User: Which surface of the target does this binder cover? The target is a Roseobacteraceae protein with a putative pyridoxamine 5'-phosphate oxidase domain, and the design is a 63-residue minibinder.

Target sequence: MTFRTAARPTTPEADIRAWTDQSALRSGRVMLTPDLLALAQSGATILLAARTAEGRPTSAAAAACRALSPTRLRIIMSRGAGKPVIDALREGSRVAVTFTGSNQHHRAFQIKAETAVITPARPEDMPEIERQGLLFCEGLAEIGFTKELAAGWLFADTEDMIAVEVEPERIFTQTPGPGAGAELRP

Starting binder: DRRETRKDYLRQLKRAIFAAFDAFDDDDDGFSDEDREEILRFVREFLSFIGGDDDEIREILFR

Here is the predicted structure of the unmutated complex.
Amino acid sequence: MTFRTAARPTTPEADIRAWTDQSALRSGRVMLTPDLLALAQSGATILLAARTAEGRPTSAAAAACRALSPTRLRIIMSRGAGKPVIDALREGSRVAVTFTGSNQHHRAFQIKAETAVITPARPEDMPEIERQGLLFCEGLAEIGFTKELAAGWLFADTEDMIAVEVEPERIFTQTPGPGAGAELRP
Amino acid sequence: DRRETRKDYLRQLKRAIFAAFDAFDDDDDGFSDEDREEILRFVREFLSFIGGDDDEIREILFR
């Protein structure tokens, strides 16, 4: 259980340096670095953003993320809680996903893509939902939230899950500090 | 001490949600009042869901 990457302080400048040191880029594709893959699967707070067919913003939290490869993430969320976002994505909305570490360091990154693929949740997703859910609760408890409320989130979500698969096209640091929001360019 | 750390985390979540929408439209100079209200509503709901108290959330939404 060593996927938590936000144990040490970081800044947007440090995120850019780590990206530069770790990145492997291919023609027209962005690849997530080992550092970011670990953060995405660490029990981070996962927030999706999309726009409805009418152009209105909609957001939802997700329960877990599985990195299928350095270029493809599988984000697991409640179908009920995520319905407006899921509907928007099915209708062709662009997608942004933000991963924010829940411990005292708040290391964060965001990915953006023009499309997402909606698929059913699978039995092999459940162990990661459970593992990342526990890490999420532990991280929030370390910074002063109660585990009961966070656990309620996980309990309510596990019976009706759906997956959102995204191939990142642009990546941004969102770690707080000067330079937050900078794109991690090829 | 821990209360300030969780406020920082909540502020980070608000910032990150707004940043997600800023990059959707290259030509957009900002959010309409209606868009801003919708995003703030989600922020309030999510921060409350994870255990932020009303005073913390109010402070964050106005800053």
């Amino acid at each position: 259980m060593t996927f938590r990457t936000a144990a040490r302080p970081t800044t947007p400048e440090a995120d850019i340096r780590a990206w530069t040191d770790q990145s492997a880029l291919r023609s027209g594709r962005v690849m997530l670095t080992p550092d970011l893959l670990a953060l995405a699967q660490s029990g981070a707070t996962i927030l999706l953003a999309a726009r409805t067919a009418e152009g209105r913003p909609t957001s939802a939290a997700a329960a877990a993320c599985r990195a299928l490869s350095p270029t493809r993430l599988r984000i697991i969320m409640s179908r009920g809680a995520g319905k407006p976002v899921i509907d928007a994505l099915r209708e062709g909305s662009r997608v942004a996903v933000t991963f924010t570490g829940s411990n005292q360091h708040h290391r964060a990154f965001q990915i953006k893509a023009e499309t997402a693929v909606i698929t059913p949740a699978r039995p092999e997703d459940m162990p990661e939902i459970e593992r990342q859910g526990l890490l999420f609760c532990e991280g929030l408890a370390e910074i002063g939230f109660t585990k009961e409320l966070a656990a309620g989130w996980l309990f309510a979500d596990t019976e009706d899950m759906i997956a959102v698969e995204v191939e990142p096209e642009r990546i941004f640091t969102q770690t707080p500090g000067p330079g937050a929001g900078a794109e991690l360019r090829p | 001490d821990r209360r300030e750390t969780r406020k920082d985390y909540l502020r980070q979540l608000k910032r990150a949600i707004f940043a997600a929408f800023d990059a959707f439209d290259d030509d957009d100079d900002g959010f309409s009042d209606e868009d801003r209200e919708e995003i703030l509503r989600f922020v309030r709901e999510f921060l409350s869901f994870i255990g932020g108290d009303d005073d913390e959330i109010r402070e964050i939404l106005f800053r």

Advisor: Two binder helices lie across the target's strands and reach the neighbouring loops and helices. That surface runs from target R51, R56 and R94, past L47 and T100, to I143, F145 and W153. The structures and the effects of every mutation are computed predictions, not measurements.

User: The first trial is A20K in binder helix 1, where the alanine's backbone hydrogen-bonds to target K112. Is it an improvement over the start?

Advisor: No, it is predicted to be a large step backward. No reliable bound arrangement emerges, so there are no new contacts to read. A long, charged lysine probably cannot fit where alanine sits close against the target's strands.

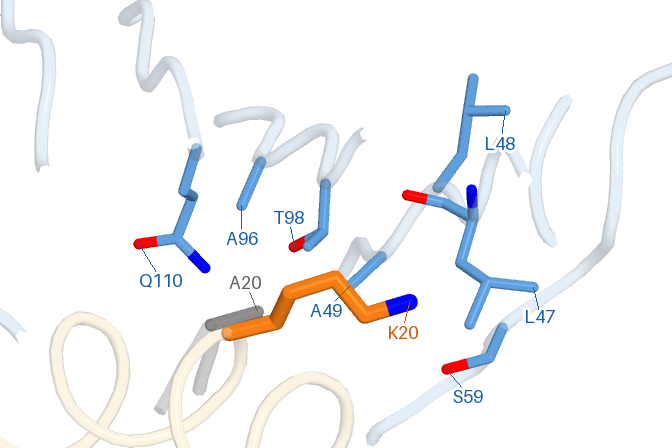
A20K near target L47, A49, A96 and T98, with the old side chain gray, the new one orange and target residues blue. Each close-up shows one of several predicted models, with close polar atoms joined by dashes; the description keeps to bonds found in a majority of the models.

User: Binder F49, in helix 2, rests against target W153. Does F49K make a better or a worse binder?

Advisor: Neither; predicted binding stays comparable, and phenylalanine is kept. Lysine still meets target W153, as binder F46 now does too. Lysine's hydrocarbon stem may stand in for the ring.

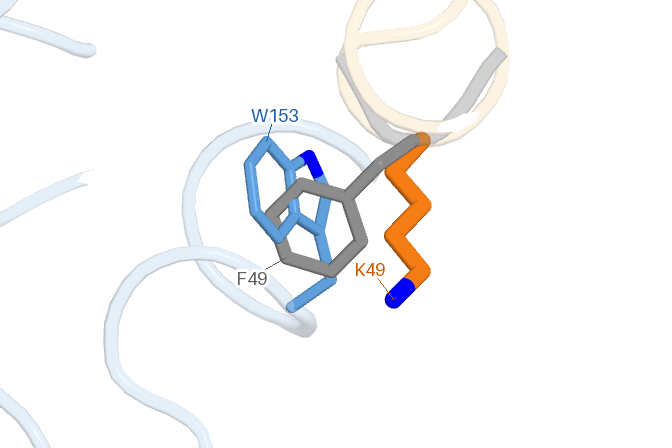
F49K beside target W153.

User: F49L puts leucine at that same contact with target W153. Claim: it binds better than the start. Agree or disagree?

Advisor: Disagree; it is modelled as about equal. Leucine and binder F46 both touch target W153, and binder F21 picks up target T58. This contact apparently has no need of an aromatic binder residue.

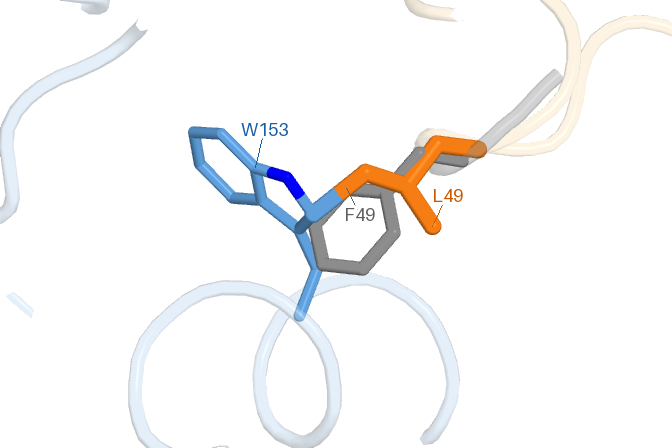
F49L beside target W153.

User: Binder F21, in helix 1, lies against target A49, R51 and P57. What is the effect of F21Q?

Advisor: Positive, with a large predicted gain, so this becomes the best design so far. Glutamine keeps contact with target A49 and P57 while hydrogen-bonding to R51, S59 and the backbone of T58. Its own backbone also bonds to target R51. The likely reason is that an amide, which both donates and accepts hydrogen bonds, satisfies polar groups that a phenyl ring cannot. Elsewhere, binder Y9 gains a bond to the backbone of target T100, while bonds to target Q174 and K112 are lost.

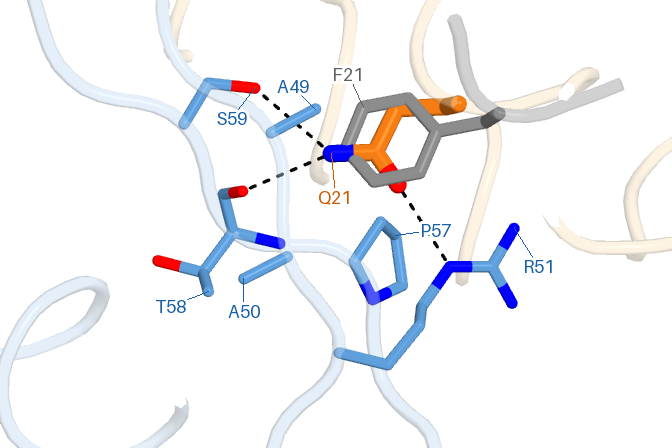
F21Q among target A49, R51, P57, T58 and S59.

User: Binder F46, in helix 2, covers target T45, L47 and A61. True or false: adding F46Y would outperform F21Q alone.

Advisor: False, the two are predicted to tie, and F46 stays. Tyrosine covers the same residues, suggesting that the ring does the work and the hydroxyl adds little.

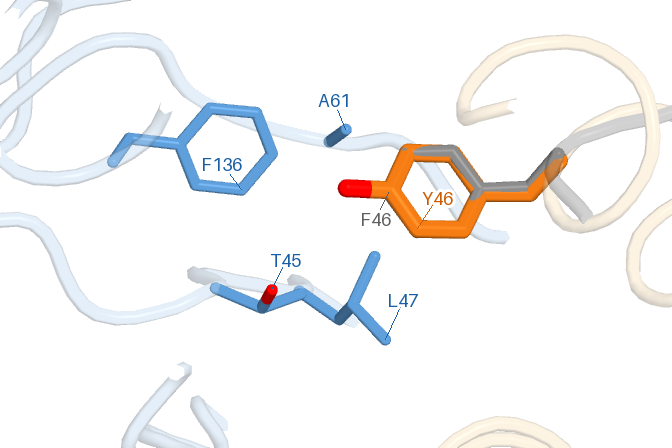
F46Y with target T45, L47, A61 and F136.

User: Binder R15, in helix 1, now only grazes target Q174. Is R15E an improvement over the best design so far?

Advisor: No, predicted binding is on par. Glutamate finds no lasting partner, though binder Q12 gains a hydrogen bond to target H106. Reversing the charge probably matters little because this position is peripheral.

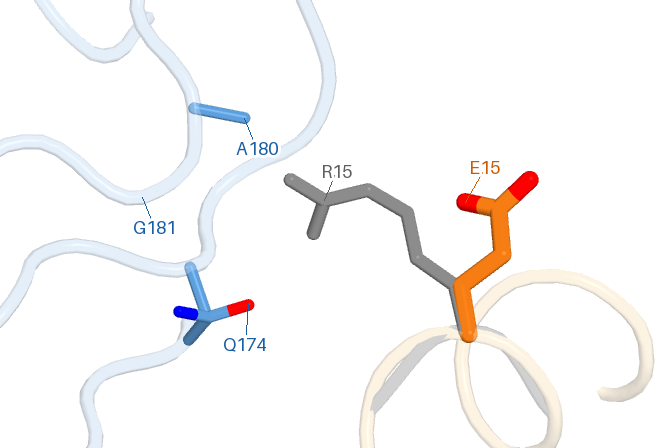
R15E near target Q174, A180 and G181.

User: Binder A19, a turn farther along, brushes target Q110 and Q174. Is the binder better or worse with A19S?

Advisor: Neither; it is computed to be comparable. Serine hydrogen-bonds to target Q110, but such a bond may only repay the cost of taking both groups away from water.

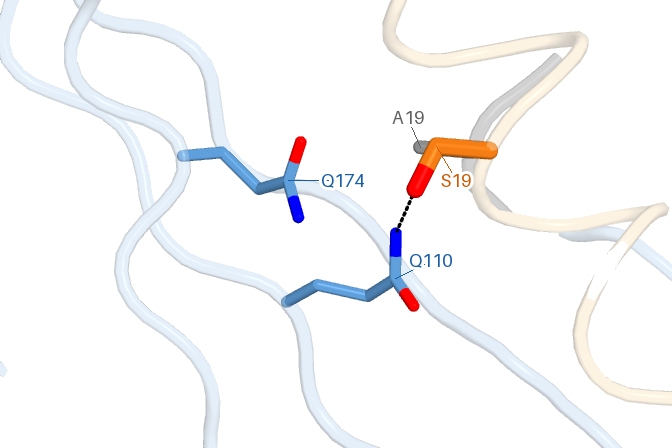
A19S with target Q110 and Q174.

User: Q21M replaces the binder glutamine that bonds to target R51, T58 and S59. Claim: it beats the best design so far. Do you agree?

Advisor: I disagree; it is predicted to bind far worse. Methionine lies against target A49, P57 and T58 but makes none of those hydrogen bonds, and binder Y9 loses its bond to target T100. Since methionine is similarly sized and flexible, glutamine's advantage probably comes from its polar tip.

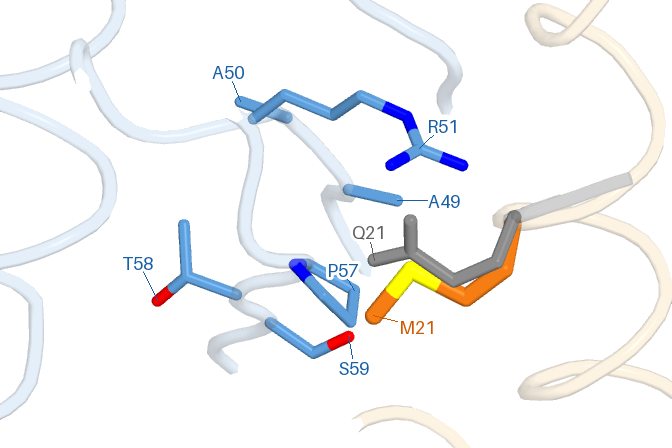
Q21M among target A49, R51, P57, T58 and S59.

User: Binder G51, in the loop after helix 2, makes only glancing contact with target F145 and L149. What does G51F do to binding?

Advisor: Negative, by the prediction. The ring reaches target L140 and F145, but binder I50 loses its contact with F145, and binder Y9 its bond to target T100. The added bulk may displace existing contacts, or the loop may need glycine's flexibility.

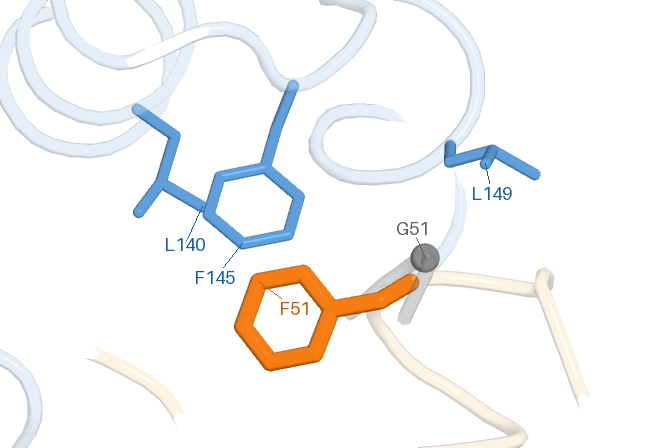
G51F near target L140, F145 and L149.

User: Binder L10, in helix 1, leans on target F145. True or false: L10N would outperform the best design so far.

Advisor: False, a tie is expected. Asparagine scarcely reaches target F145, and binder Y9 loses contact with target T100 and G101. New contacts from binder L13 to target L47 and from binder I50 to target F136 may compensate.

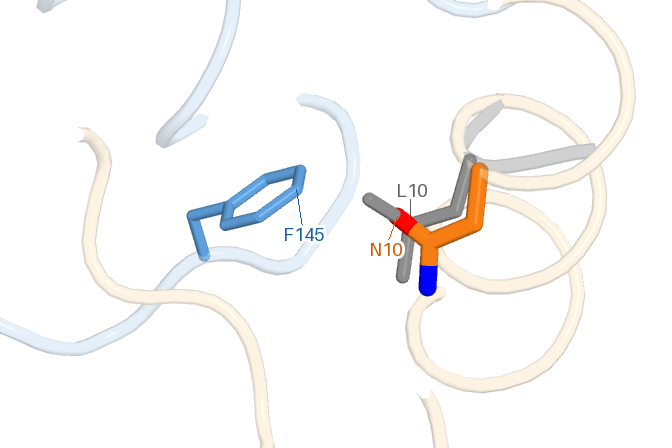
L10N beside target F145.

User: G51Y changes the binder's loop glycine, which skims target F145 and L149. Is that an improvement?

Advisor: No, it is a predicted step backward. Tyrosine settles against target F145, and binder F46 and I50 reach target W153, but hydrogen bonds to the backbones of target E142 and T100 disappear. With both aromatic replacements faring worse, this loop seems to suit a small, flexible residue.

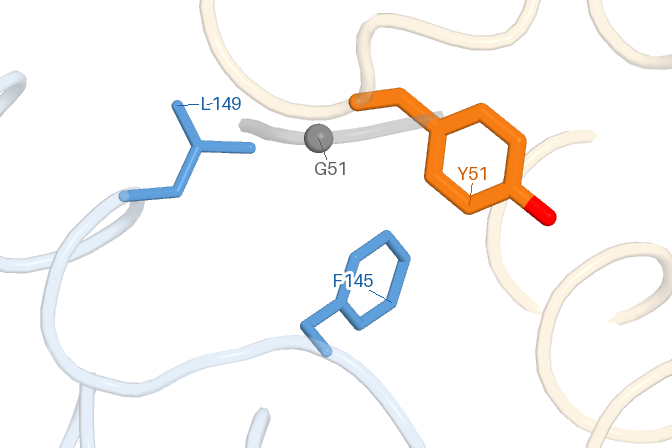
G51Y near target F145 and L149.

User: Binder A23, late in helix 1, touches target K112 and bonds to it through its own backbone. Does A23I make the binder better or worse?

Advisor: Neither; modelled binding is comparable. Isoleucine contacts target A96 and K112, but the hydrogen bond is gone, perhaps an even trade. The best design so far still carries only F21Q.

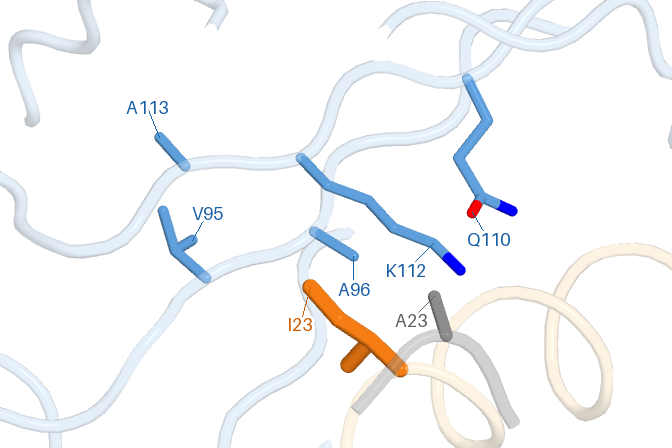
A23I with target V95, A96 and K112.

User: Binder F24, at the end of helix 1, nestles among target A49, A50, R51, R94, V95 and A96, its backbone bonded to R94. Claim: F24L binds better. Agree or disagree?

Advisor: Agree, it is predicted to bind better, making F21Q/F24L the best design so far. Leucine keeps all those contacts. Binder D26 gains a salt bridge with target R94, while binder A23 eases away from target K112. The smaller, branched side chain may fit this patch more comfortably and let the following loop approach the arginine.

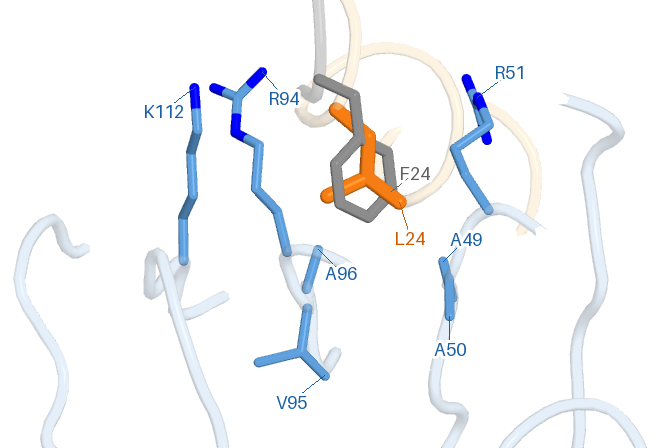
F24L among target A49, A50, R51, R94, V95 and A96.

User: In that design, binder A20 lightly touches target A49, A96, T98 and Q110. What is the effect of A20G?

Advisor: Neutral, as modelled, so alanine stays. Glycine has the same faint contacts, and binder D26 gains a salt bridge with target K112. Together with the lysine trial, this suggests that the position mainly needs to be small.

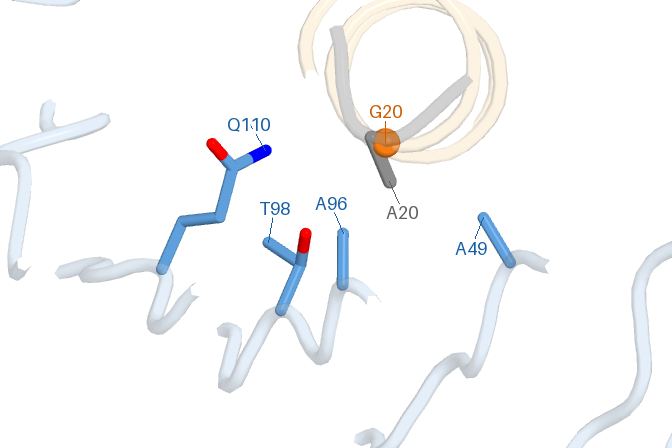
A20G facing target A49, A96, T98 and Q110.

User: Binder R2, at the start of helix 1, hydrogen-bonds to the backbone of target A141. True or false: R2L would outperform the best design so far.

Advisor: False, the prediction is a tie. Leucine gives up that bond and rests against target I143 and G144, while binder helix 2 gains contacts with target K147 and L149. These gains may offset the loss.

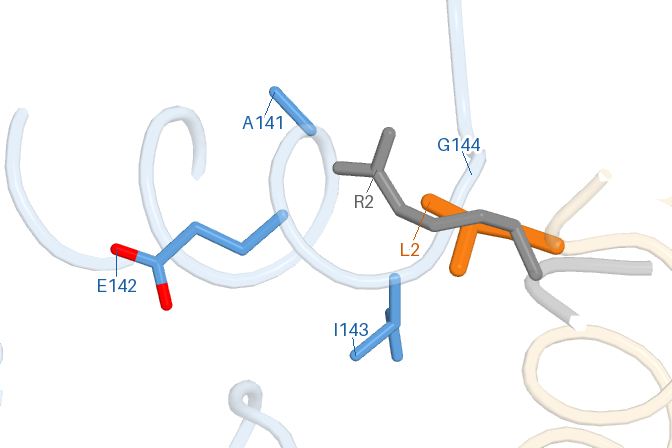
R2L near target A141, E142, I143 and G144.

User: Binder Q21 still touches target A49 and P57 and bonds to R51, T58 and S59. Is Q21I an improvement?

Advisor: No, predicted binding falls sharply. Isoleucine retains only target P57, and binder E34 loses its bond to target R56. New bonds from binder Q12 and R15 to target Q174 do not make up the difference. Like phenylalanine and methionine, isoleucine cannot supply glutamine's hydrogen bonds, which likely explains why all three fare far worse.

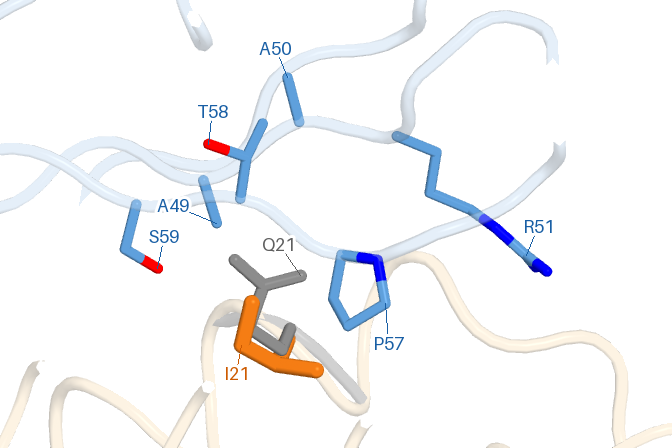
Q21I among target A49, R51, P57, T58 and S59.

User: Binder D25, in the loop between the helices, is just within reach of target R51 and R94. Is D25S a better or a worse binder?

Advisor: Neither; it is expected to be comparable. Serine hydrogen-bonds to target R51, which may balance the loss of aspartate's looser attraction to the arginines.

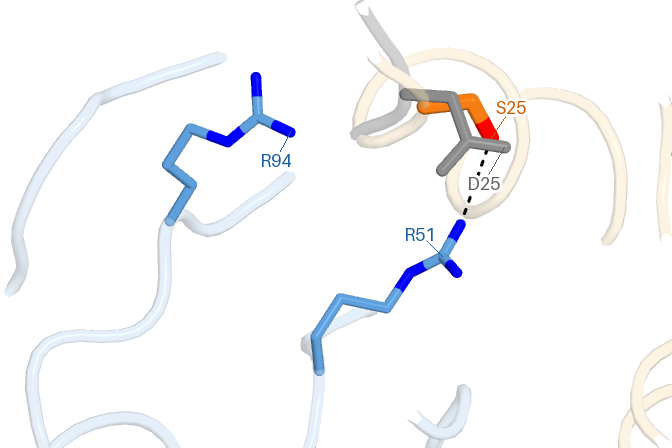
D25S with target R51 and R94.

User: Binder S48, in helix 2, has no consistent contact with the target. Claim: S48W binds better than the best design so far. Agree or disagree?

Advisor: Disagree; predicted binding is about equal. Tryptophan also finds no partner, probably because the position lies away from the interface. Binder E34 gains a salt bridge with target R56, a distant change that the local contacts do not explain.

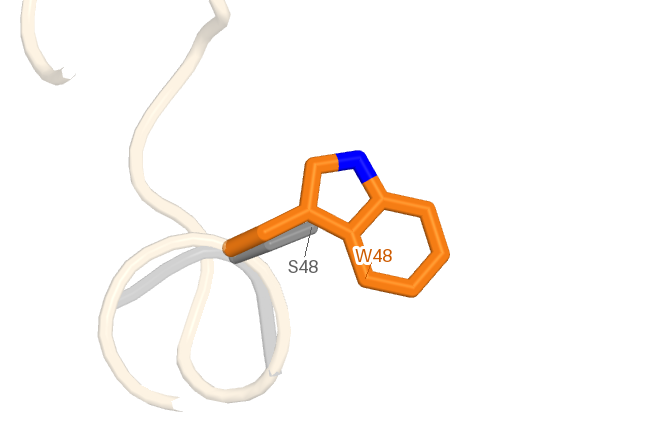
S48W, with no target residue close enough to be drawn.

User: Which design is best overall?

Advisor: It is F21Q/F24L, which is predicted to bind far better than the start and has a confidently modelled interface.

Final binder: DRRETRKDYLRQLKRAIFAAQDALDDDDDGFSDEDREEILRFVREFLSFIGGDDDEIREILFR

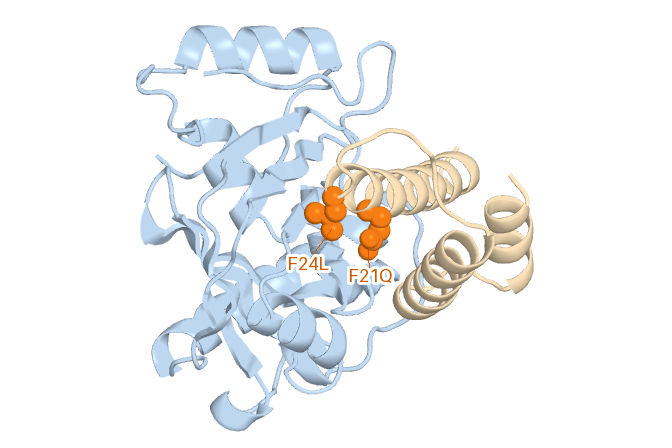
The whole final complex, with the target pale blue, the binder pale orange and the F21Q/F24L side chains as orange spheres.

User: What does this target want from a binder?

Advisor: Above all, the predictions favor glutamine at binder position 21, bonding to target R51, S59 and the backbone of T58. They prefer leucine to phenylalanine at binder position 24, against target A49 to R51 and R94 to A96, and they favor a small residue, alanine or glycine, at binder position 20.

The rest of the modelled interface is largely hydrophobic. Binder L13, I17, F42 and F46 cover the strands around target T45 and L47, while binder Y9 and I50 meet target L140 and F145. Binder Y9 also hydrogen-bonds to target T45, and acidic binder D26 and D35 pair with target R94 and R56. Of these binder residues only F46 is varied, so their importance is inferred from contacts.

The predictions argue against hydrophobic side chains at binder position 21, lysine at 20 and aromatic rings in place of glycine at 51. Binder positions 2, 10, 15, 19, 23, 25, 46, 48 and 49 tolerate the mutations tried without benefit, so an extra contact alone is no reason to expect tighter binding.